# Mutations in a nanobody designed against a Porphyromonas gingivalis HNH protein

The target was an HNH nuclease domain-containing protein from Porphyromonas gingivalis.

Target sequence: MRKIIKGREPDAWLKYRCTPGAVYQRKPALADSLLLEQGYVCAYCEKRIDVQDLRVEHIKPRSQYPAQQLSYSNMVACCSGQSQGSAHCDCSKKDEEITLNLFTDALFLSISYKHDGTISSANKSWNDDINITLNLNCLSLKENRKLALEGLLEIIKKEDYSQGVLKRLKARYEAKDKGHKFAEYRGIILYYIDKKLSP

Starting nanobody, numbered sequentially rather than by an antibody scheme: QVQLQESGGGLVQPGGSLRLSCAASGFTISLASMRWYRQAPGEEREFVAFIITGGGSTNYADSVKGRFTISRDNGKNTLYLQMNSLKPEDTAVYFCVARRPGRSASWGQGTQVTVSS

Predicted structure:
Amino acid sequence: MRKIIKGREPDAWLKYRCTPGAVYQRKPALADSLLLEQGYVCAYCEKRIDVQDLRVEHIKPRSQYPAQQLSYSNMVACCSGQSQGSAHCDCSKKDEEITLNLFTDALFLSISYKHDGTISSANKSWNDDINITLNLNCLSLKENRKLALEGLLEIIKKEDYSQGVLKRLKARYEAKDKGHKFAEYRGIILYYIDKKLSP
Amino acid sequence: QVQLQESGGGLVQPGGSLRLSCAASGFTISLASMRWYRQAPGEEREFVAFIITGGGSTNYADSVKGRFTISRDNGKNTLYLQMNSLKPEDTAVYFCVARRPGRSASWGQGTQVTVSS
Repeated sequence: MRKIIKGREPDAWLKYRCTPGAVYQRKPALADSLLLEQGYVCAYCEKRIDVQDLRVEHIKPRSQYPAQQLSYSNMVACCSGQSQGSAHCDCSKKDEEITLNLFTDALFLSISYKHDGTISSANKSWNDDINITLNLNCLSLKENRKLALEGLLEIIKKEDYSQGVLKRLKARYEAKDKGHKFAEYRGIILYYIDKKLSP
Repeated sequence: QVQLQESGGGLVQPGGSLRLSCAASGFTISLASMRWYRQAPGEEREFVAFIITGGGSTNYADSVKGRFTISRDNGKNTLYLQMNSLKPEDTAVYFCVARRPGRSASWGQGTQVTVSS
């Protein structure tokens, strides 16, 4: 899970939402803007997403906050959360509110990972969002984060654990690639790199 | 003080049925989202079923779809899990969980379900 930096909404969305009587509809320009902003990963679990499988997530749900249904700052792109065995992300959250804030440093400073792929927060309410509402410790997501970490550890083991290698890897995982994509599950990767860089 | 108390667990044969209850006190059950989780020995806790605040929308783990039904009785302030066509792999401790908007989760202590011939 990584901080989302909200950019400017697309002009086509601004024009649509200023139309009298406008209600939420997914528009191509909205979906494209959210995907590009997030590097084509789910806001919650960091799974690969694209225009064909994303869900536009209303952080404050439309059913309870109709005045915010068109607000770009209330929207992120997420996966459907349908996987073998357990619902997560959108499919688990539905119209529930979360207490964590994807746009602040405080959340991400509170997050820890384990080698088995477990994600947690030091804040009890945010940890309940992670484990219950979003179900981010379901088996499939833990396995995927574990595999991502194991891949990093193999690279580091071959490169003699130099500070220069770790700093290059950090810069690589903090940036989008040439396709404007972040790596899947980069949260656990960057967490572990930072721990290795720490004295 | 918010409290959740599960009951209705027990020993049942494969193919049998059981209804779990979760009595809530200290809050109005319709004002919370409610979930059932289960945990088998040596396993991690797993999601079973969900009912949203105010009722209506439900969701189920794939392993229980079509066999389990979540519901609530607002008059009795009680959550239910109807479990039909029970299988040995349904053997676990079952927990109810409540989330009120903007609050930390409240967990019950659990009730044991054992499916064995």

All structures and binding outcomes described here came from prediction, and none was measured.

## Ile52Asn

Ile52, in the nanobody's CDR2, rested against target Asp95. Its replacement by asparagine was predicted to be neutral, so the starting design remained the reference, the best design so far. Asn52 only grazed Asp95, suggesting that the original packing contributed little.

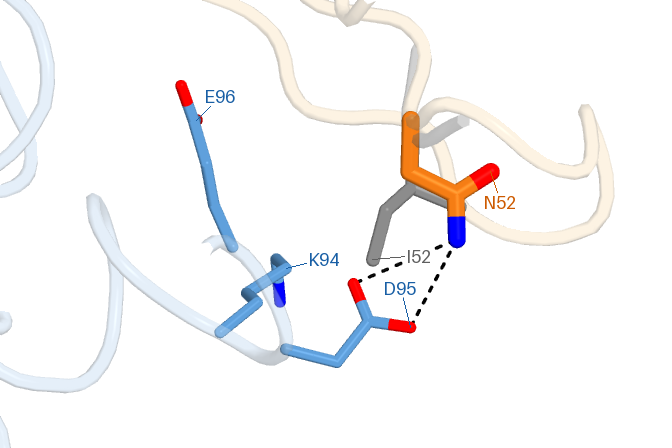
Ile52Asn beside target Lys94, Asp95 and Glu96, with the old side chain in gray, the new one in orange and target residues in blue. These views use one predicted model apiece and draw its polar contacts as dashes; the text follows the consensus of the predictions, so the two can differ.

## Gly102Asp

Aspartate replaced CDR3 Gly102, which lay in marginal contact with target Thr99. Computed binding went down, and the mutation was dropped. The complex could not be modelled reliably, although repulsion from nearby target Glu97 was one possible cause of the loss.

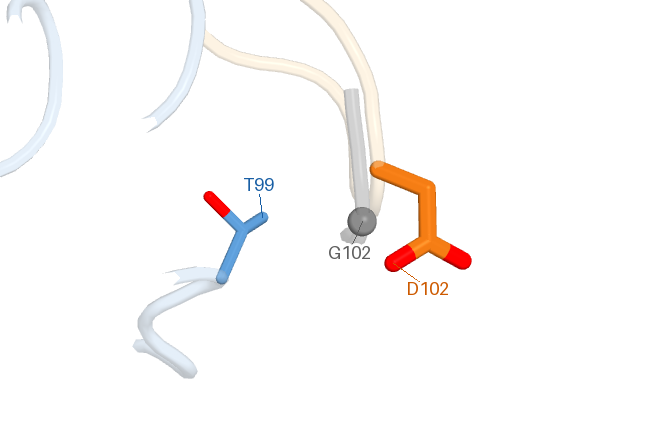
Gly102Asp with target Thr99.

## Ile52Val, Ser57Asp, Asn59Val and Val97Ile

This variant changed Ile52 and Asn59 to valine, Ser57 to aspartate and Val97 to isoleucine. In CDR2, Ile52 had met target Asp95, Ser57 had brushed Lys94, and Asn59 had lain against Lys94 while hydrogen bonding to the Cys91 backbone. CDR3 Val97 had just reached target Ile132.

Computed binding was essentially unchanged, and the reference stood. Val52 and Val59 both contacted target Lys94, Val59 also met Cys91, and Ile97 settled against Ile132, while Asp57 had no consistent partner. Elsewhere, nanobody Tyr37 gained hydrogen bonds to target Asn135 and the Asn131 backbone, as did Arg99 to target Ser125. These additions may have been worth little, or merely offset what was lost.

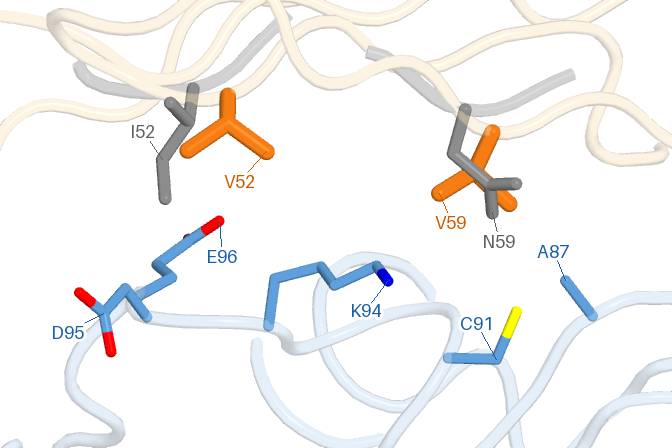
Asn59Val and Ile52Val with target Ala87, Cys91, Lys94, Asp95 and Glu96.

## Arg99Tyr

Tyrosine was substituted for CDR3 Arg99, which lay along Asp128, Asp129 and Ile132 on a helical part of the target, forming a salt bridge with Asp129 and a hydrogen bond to Thr133. The variant was a far poorer predicted binder and was discarded. No dependable pose emerged, but an uncharged ring probably could not replace a positive group on this acidic surface.

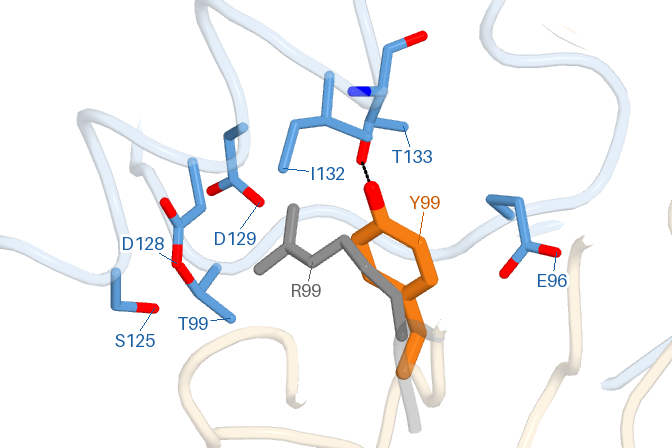
Arg99Tyr among target residues including Asp128, Asp129, Ile132 and Thr133.

## Phe50Tyr, Ile52Asn, Ser57Asp and Asn59Met

CDR2 received tyrosine at position 50, asparagine at 52, aspartate at 57 and methionine at 59. Previously, Phe50 and Asn59 had pressed against target Lys94, which Ser57 only skimmed. Asn59 had also hydrogen bonded to the target's Cys91 backbone, and Ile52 had contacted Asp95.

The combination was predicted to be beneficial and became the reference. Tyr50, Asp57 and Met59 all packed around target Lys94, with Asp57 forming a salt bridge to it and Met59 also reaching Ala87. Asn52 made no lasting contact. At target Lys124, a hydrogen bond from the nanobody's Ala105 backbone replaced packing by Ser104.

Lysine offers a nonpolar stem and a charged tip, and the new arrangement plausibly suited both. No single mutation could be credited, however, and Asp57 had formed no such bridge in the earlier combination.

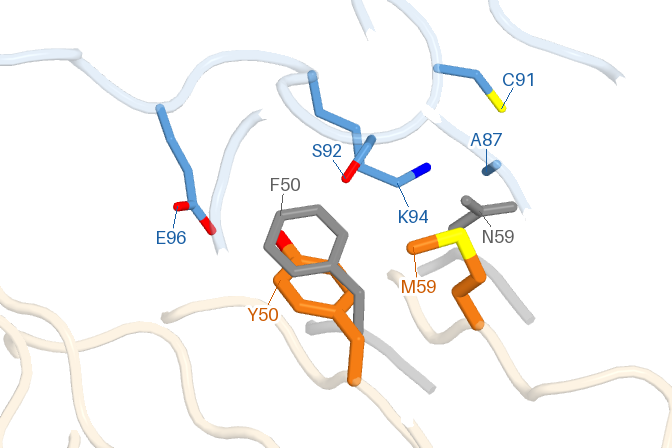
Asn59Met and Phe50Tyr with target Ala87, Cys91, Ser92, Lys94 and Glu96.

## Arg99Asn

Arg99 was changed to asparagine. In this reference the arginine packed against target Asp128 and Asp129, paired with the latter's charge, and hydrogen bonded to Thr133 and the backbones of Ser125 and Asp128. Computed binding fell steeply, so arginine stayed. The variant could not be placed with confidence. Although polar, asparagine presumably lacked the necessary reach and charge.

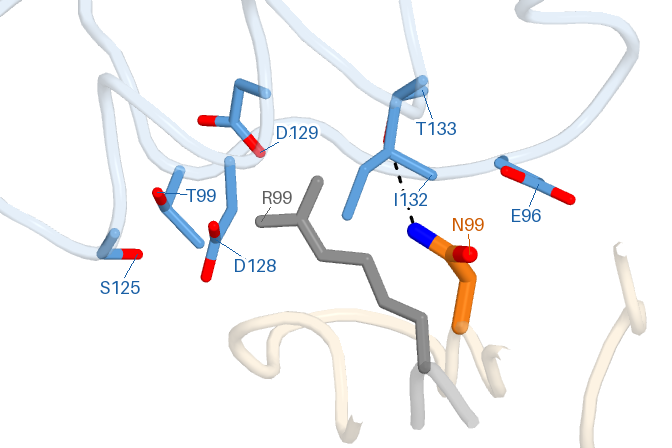
Arg99Asn near target Ser125, Asp128, Asp129 and Thr133.

## Gly102Arg

Arginine took the place of Gly102, which lightly touched target Glu97 and Thr99. The mutation was predicted to be neutral and was not carried forward. Arg102 formed a salt bridge with Glu97 and a hydrogen bond to target Tyr65, and Ser104 again met target Lys124. The cost of desolvating and ordering a flexible side chain may have cancelled these gains.

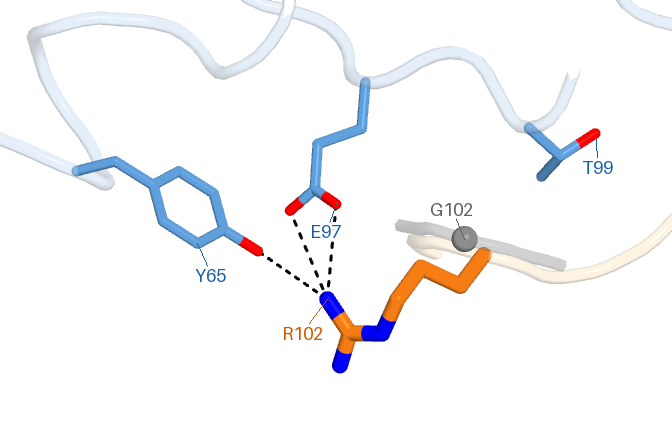
Gly102Arg with target Tyr65, Glu97 and Thr99.

## Tyr50Phe

Tyr50, lying against target Lys94, was returned to phenylalanine. Computed binding held about level, and the reference kept tyrosine. Phe50 preserved the Lys94 contact, while Met59 additionally reached target Cys91. The hydroxyl therefore seemed dispensable, and an unlikely source of the earlier CDR2 improvement.

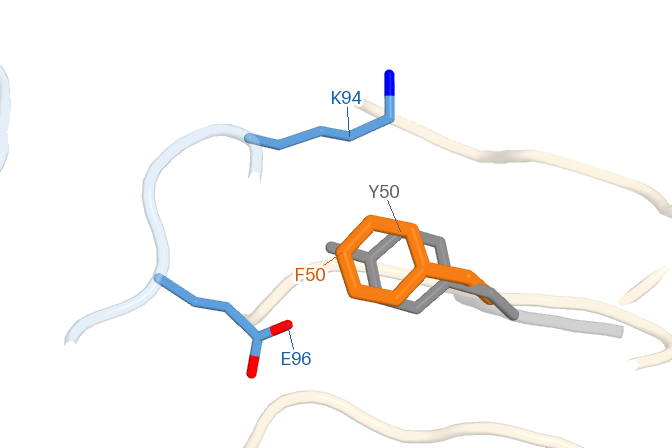
Tyr50Phe beside target Lys94 and Glu96.

## Tyr50Leu

Leucine replaced Tyr50, removing the aromatic ring next to target Lys94. This variant was expected to be a weaker binder and was set aside. Its pose was uncertain, but the tolerance of phenylalanine suggested that a flat ring covered the lysine better than a branched aliphatic group.

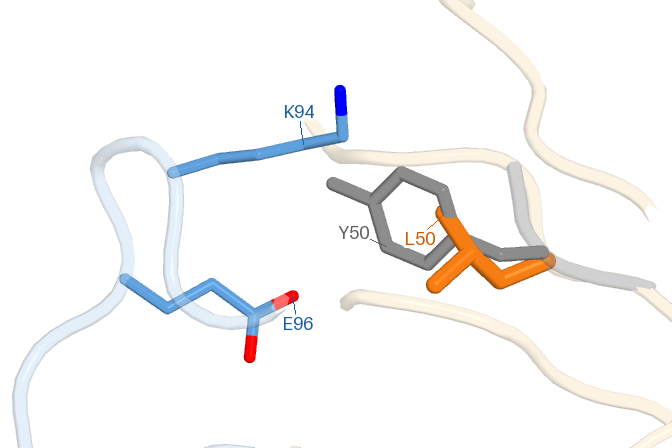
Tyr50Leu, laid onto the earlier design's pose, with target Lys94 and Glu96.

## Arg99Leu

Leucine was also tested in place of Arg99, the salt-bridge partner of target Asp129. The mutation was predicted to be strongly deleterious and was rejected. No reliable structure was obtained. A hydrocarbon side chain would probably have left the target's carboxylates and backbone carbonyls without a partner.

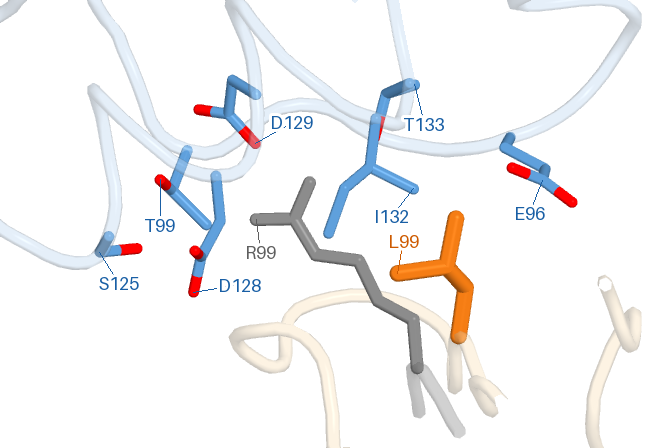
Arg99Leu with target Ser125, Asp128, Asp129, Ile132 and Thr133.

## Arg99Lys

Exchanging Arg99 for lysine kept a positive charge where arginine had engaged target Ser125, Asp128, Asp129 and Thr133. The variant was expected to be a much weaker binder, leaving the reference unchanged, and its binding mode was unresolved. Charge alone thus appeared insufficient. Together, the substitutions here pointed to a need for arginine's long reach and its planar guanidinium group, which donates hydrogen bonds in several directions.

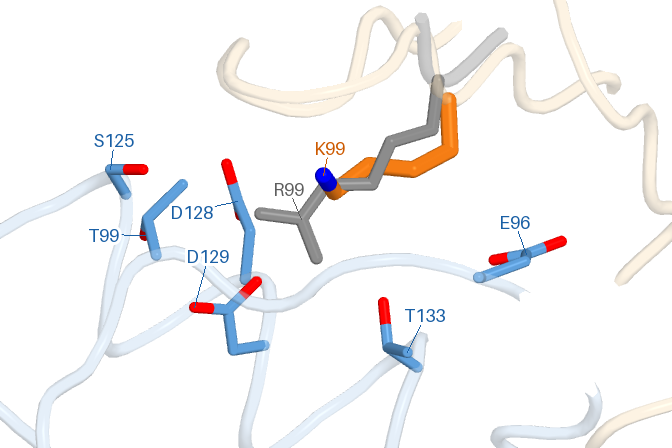
Arg99Lys alongside target Ser125, Asp128, Asp129 and Thr133.

## Ser33Ala

CDR1 Ser33, which hydrogen bonded to target Glu96, was mutated to alanine. Computed binding went up, and this variant became the reference. Ala33 packed against Glu96, and at target Lys124 the Ser104 contact returned as the Ala105 hydrogen bond disappeared. The serine's bond may not have repaid the cost of desolvating its hydroxyl, particularly with nanobody Arg35 available to pair with Glu96.

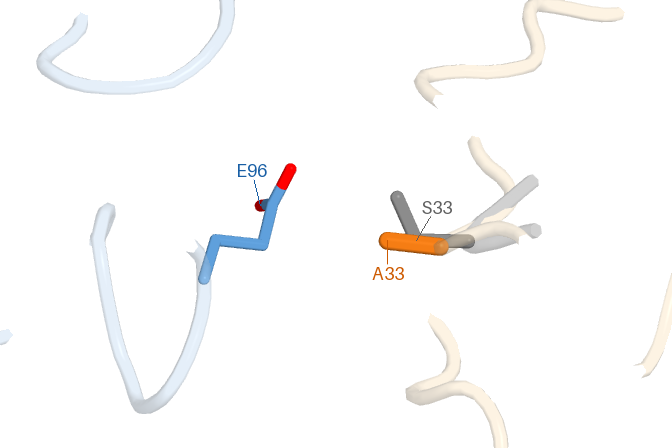
Ser33Ala next to target Glu96.

## Gly102Ile

Isoleucine was introduced at Gly102, which now only grazed target Thr99. The result was a far poorer predicted binder, and glycine was retained. Ile102 made only glancing contact with target Glu97 and Thr99, which did not explain the loss. Since arginine had been tolerated, branching near the backbone was a likelier cause than size, perhaps through strain on the loop.

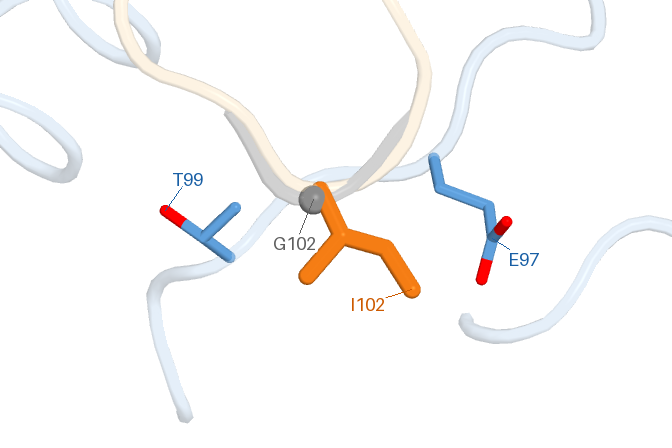
Gly102Ile with target Glu97 and Thr99.

## Thr53Ser

Serine replaced CDR2 Thr53, which had no persistent contact with the target. The variant was a better predicted binder and was adopted as the reference. Ser53 also lacked a target partner, so contacts did not account for the gain. Removing the methyl group may have let CDR2 settle more favorably.

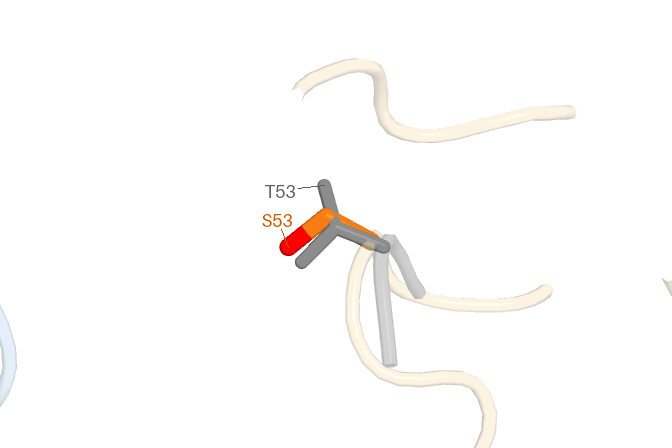
Thr53Ser, with no target residue close enough to be drawn.

## Tyr50Leu with Ala33 and Ser53

Tyr50, still resting on target Lys94, was changed to leucine in the updated reference. Computed binding dropped sharply, and tyrosine was kept. Leu50 contacted target Ser92 and Lys94, Tyr37 hydrogen bonded to the target's Asn131 backbone, and Val97 met target Ile132, but Arg99 lost its packing against target Asp129. Removing the ring may therefore have shifted the nanobody enough to disturb CDR3.

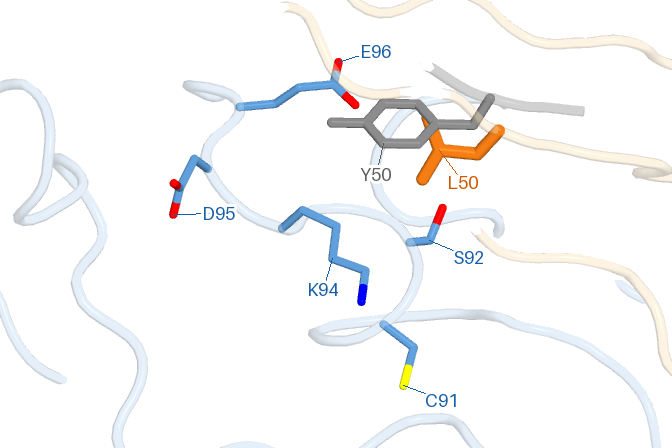
Tyr50Leu with target Cys91, Ser92, Lys94, Asp95 and Glu96.

## The resulting design and what the predictions favored

The best design was the Thr53Ser variant, which also carried Ser33Ala, Phe50Tyr, Ile52Asn, Ser57Asp and Asn59Met. It was expected to be a much stronger binder than the starting nanobody, and its interface was modelled with confidence.

Final sequence: QVQLQESGGGLVQPGGSLRLSCAASGFTISLAAMRWYRQAPGEEREFVAYINSGGGDTMYADSVKGRFTISRDNGKNTLYLQMNSLKPEDTAVYFCVARRPGRSASWGQGTQVTVSS

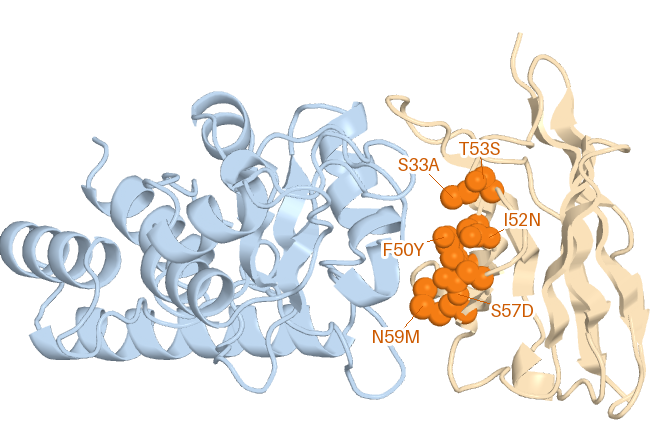
The whole final complex, with the target in pale blue, the nanobody in pale orange and side chains that differ from the start as orange spheres.

Above all, the predictions favored arginine at nanobody position 99, facing target Asp128, Asp129 and Thr133. Around target Lys94 they favored an aromatic ring at 50, along with Asp57 and Met59, although those two were tested only in combination with other mutations. Small residues were preferred at 33 (alanine, against target Glu96) and 53 (serine).

Several unmutated positions completed the modelled interface, with their importance untested. Arg35 and Glu44 formed salt bridges with target Glu96 and Lys142, respectively, and Arg35 and Trp107 covered target Ile132. Asp62, Ser104 and Ala105 met target Gly85, Lys124 and Asp128, in that order.

The predictions argued against replacing Arg99, even with lysine, against leucine at 50, and against aspartate or isoleucine at 102, where glycine sufficed and arginine's added contacts brought no computed gain.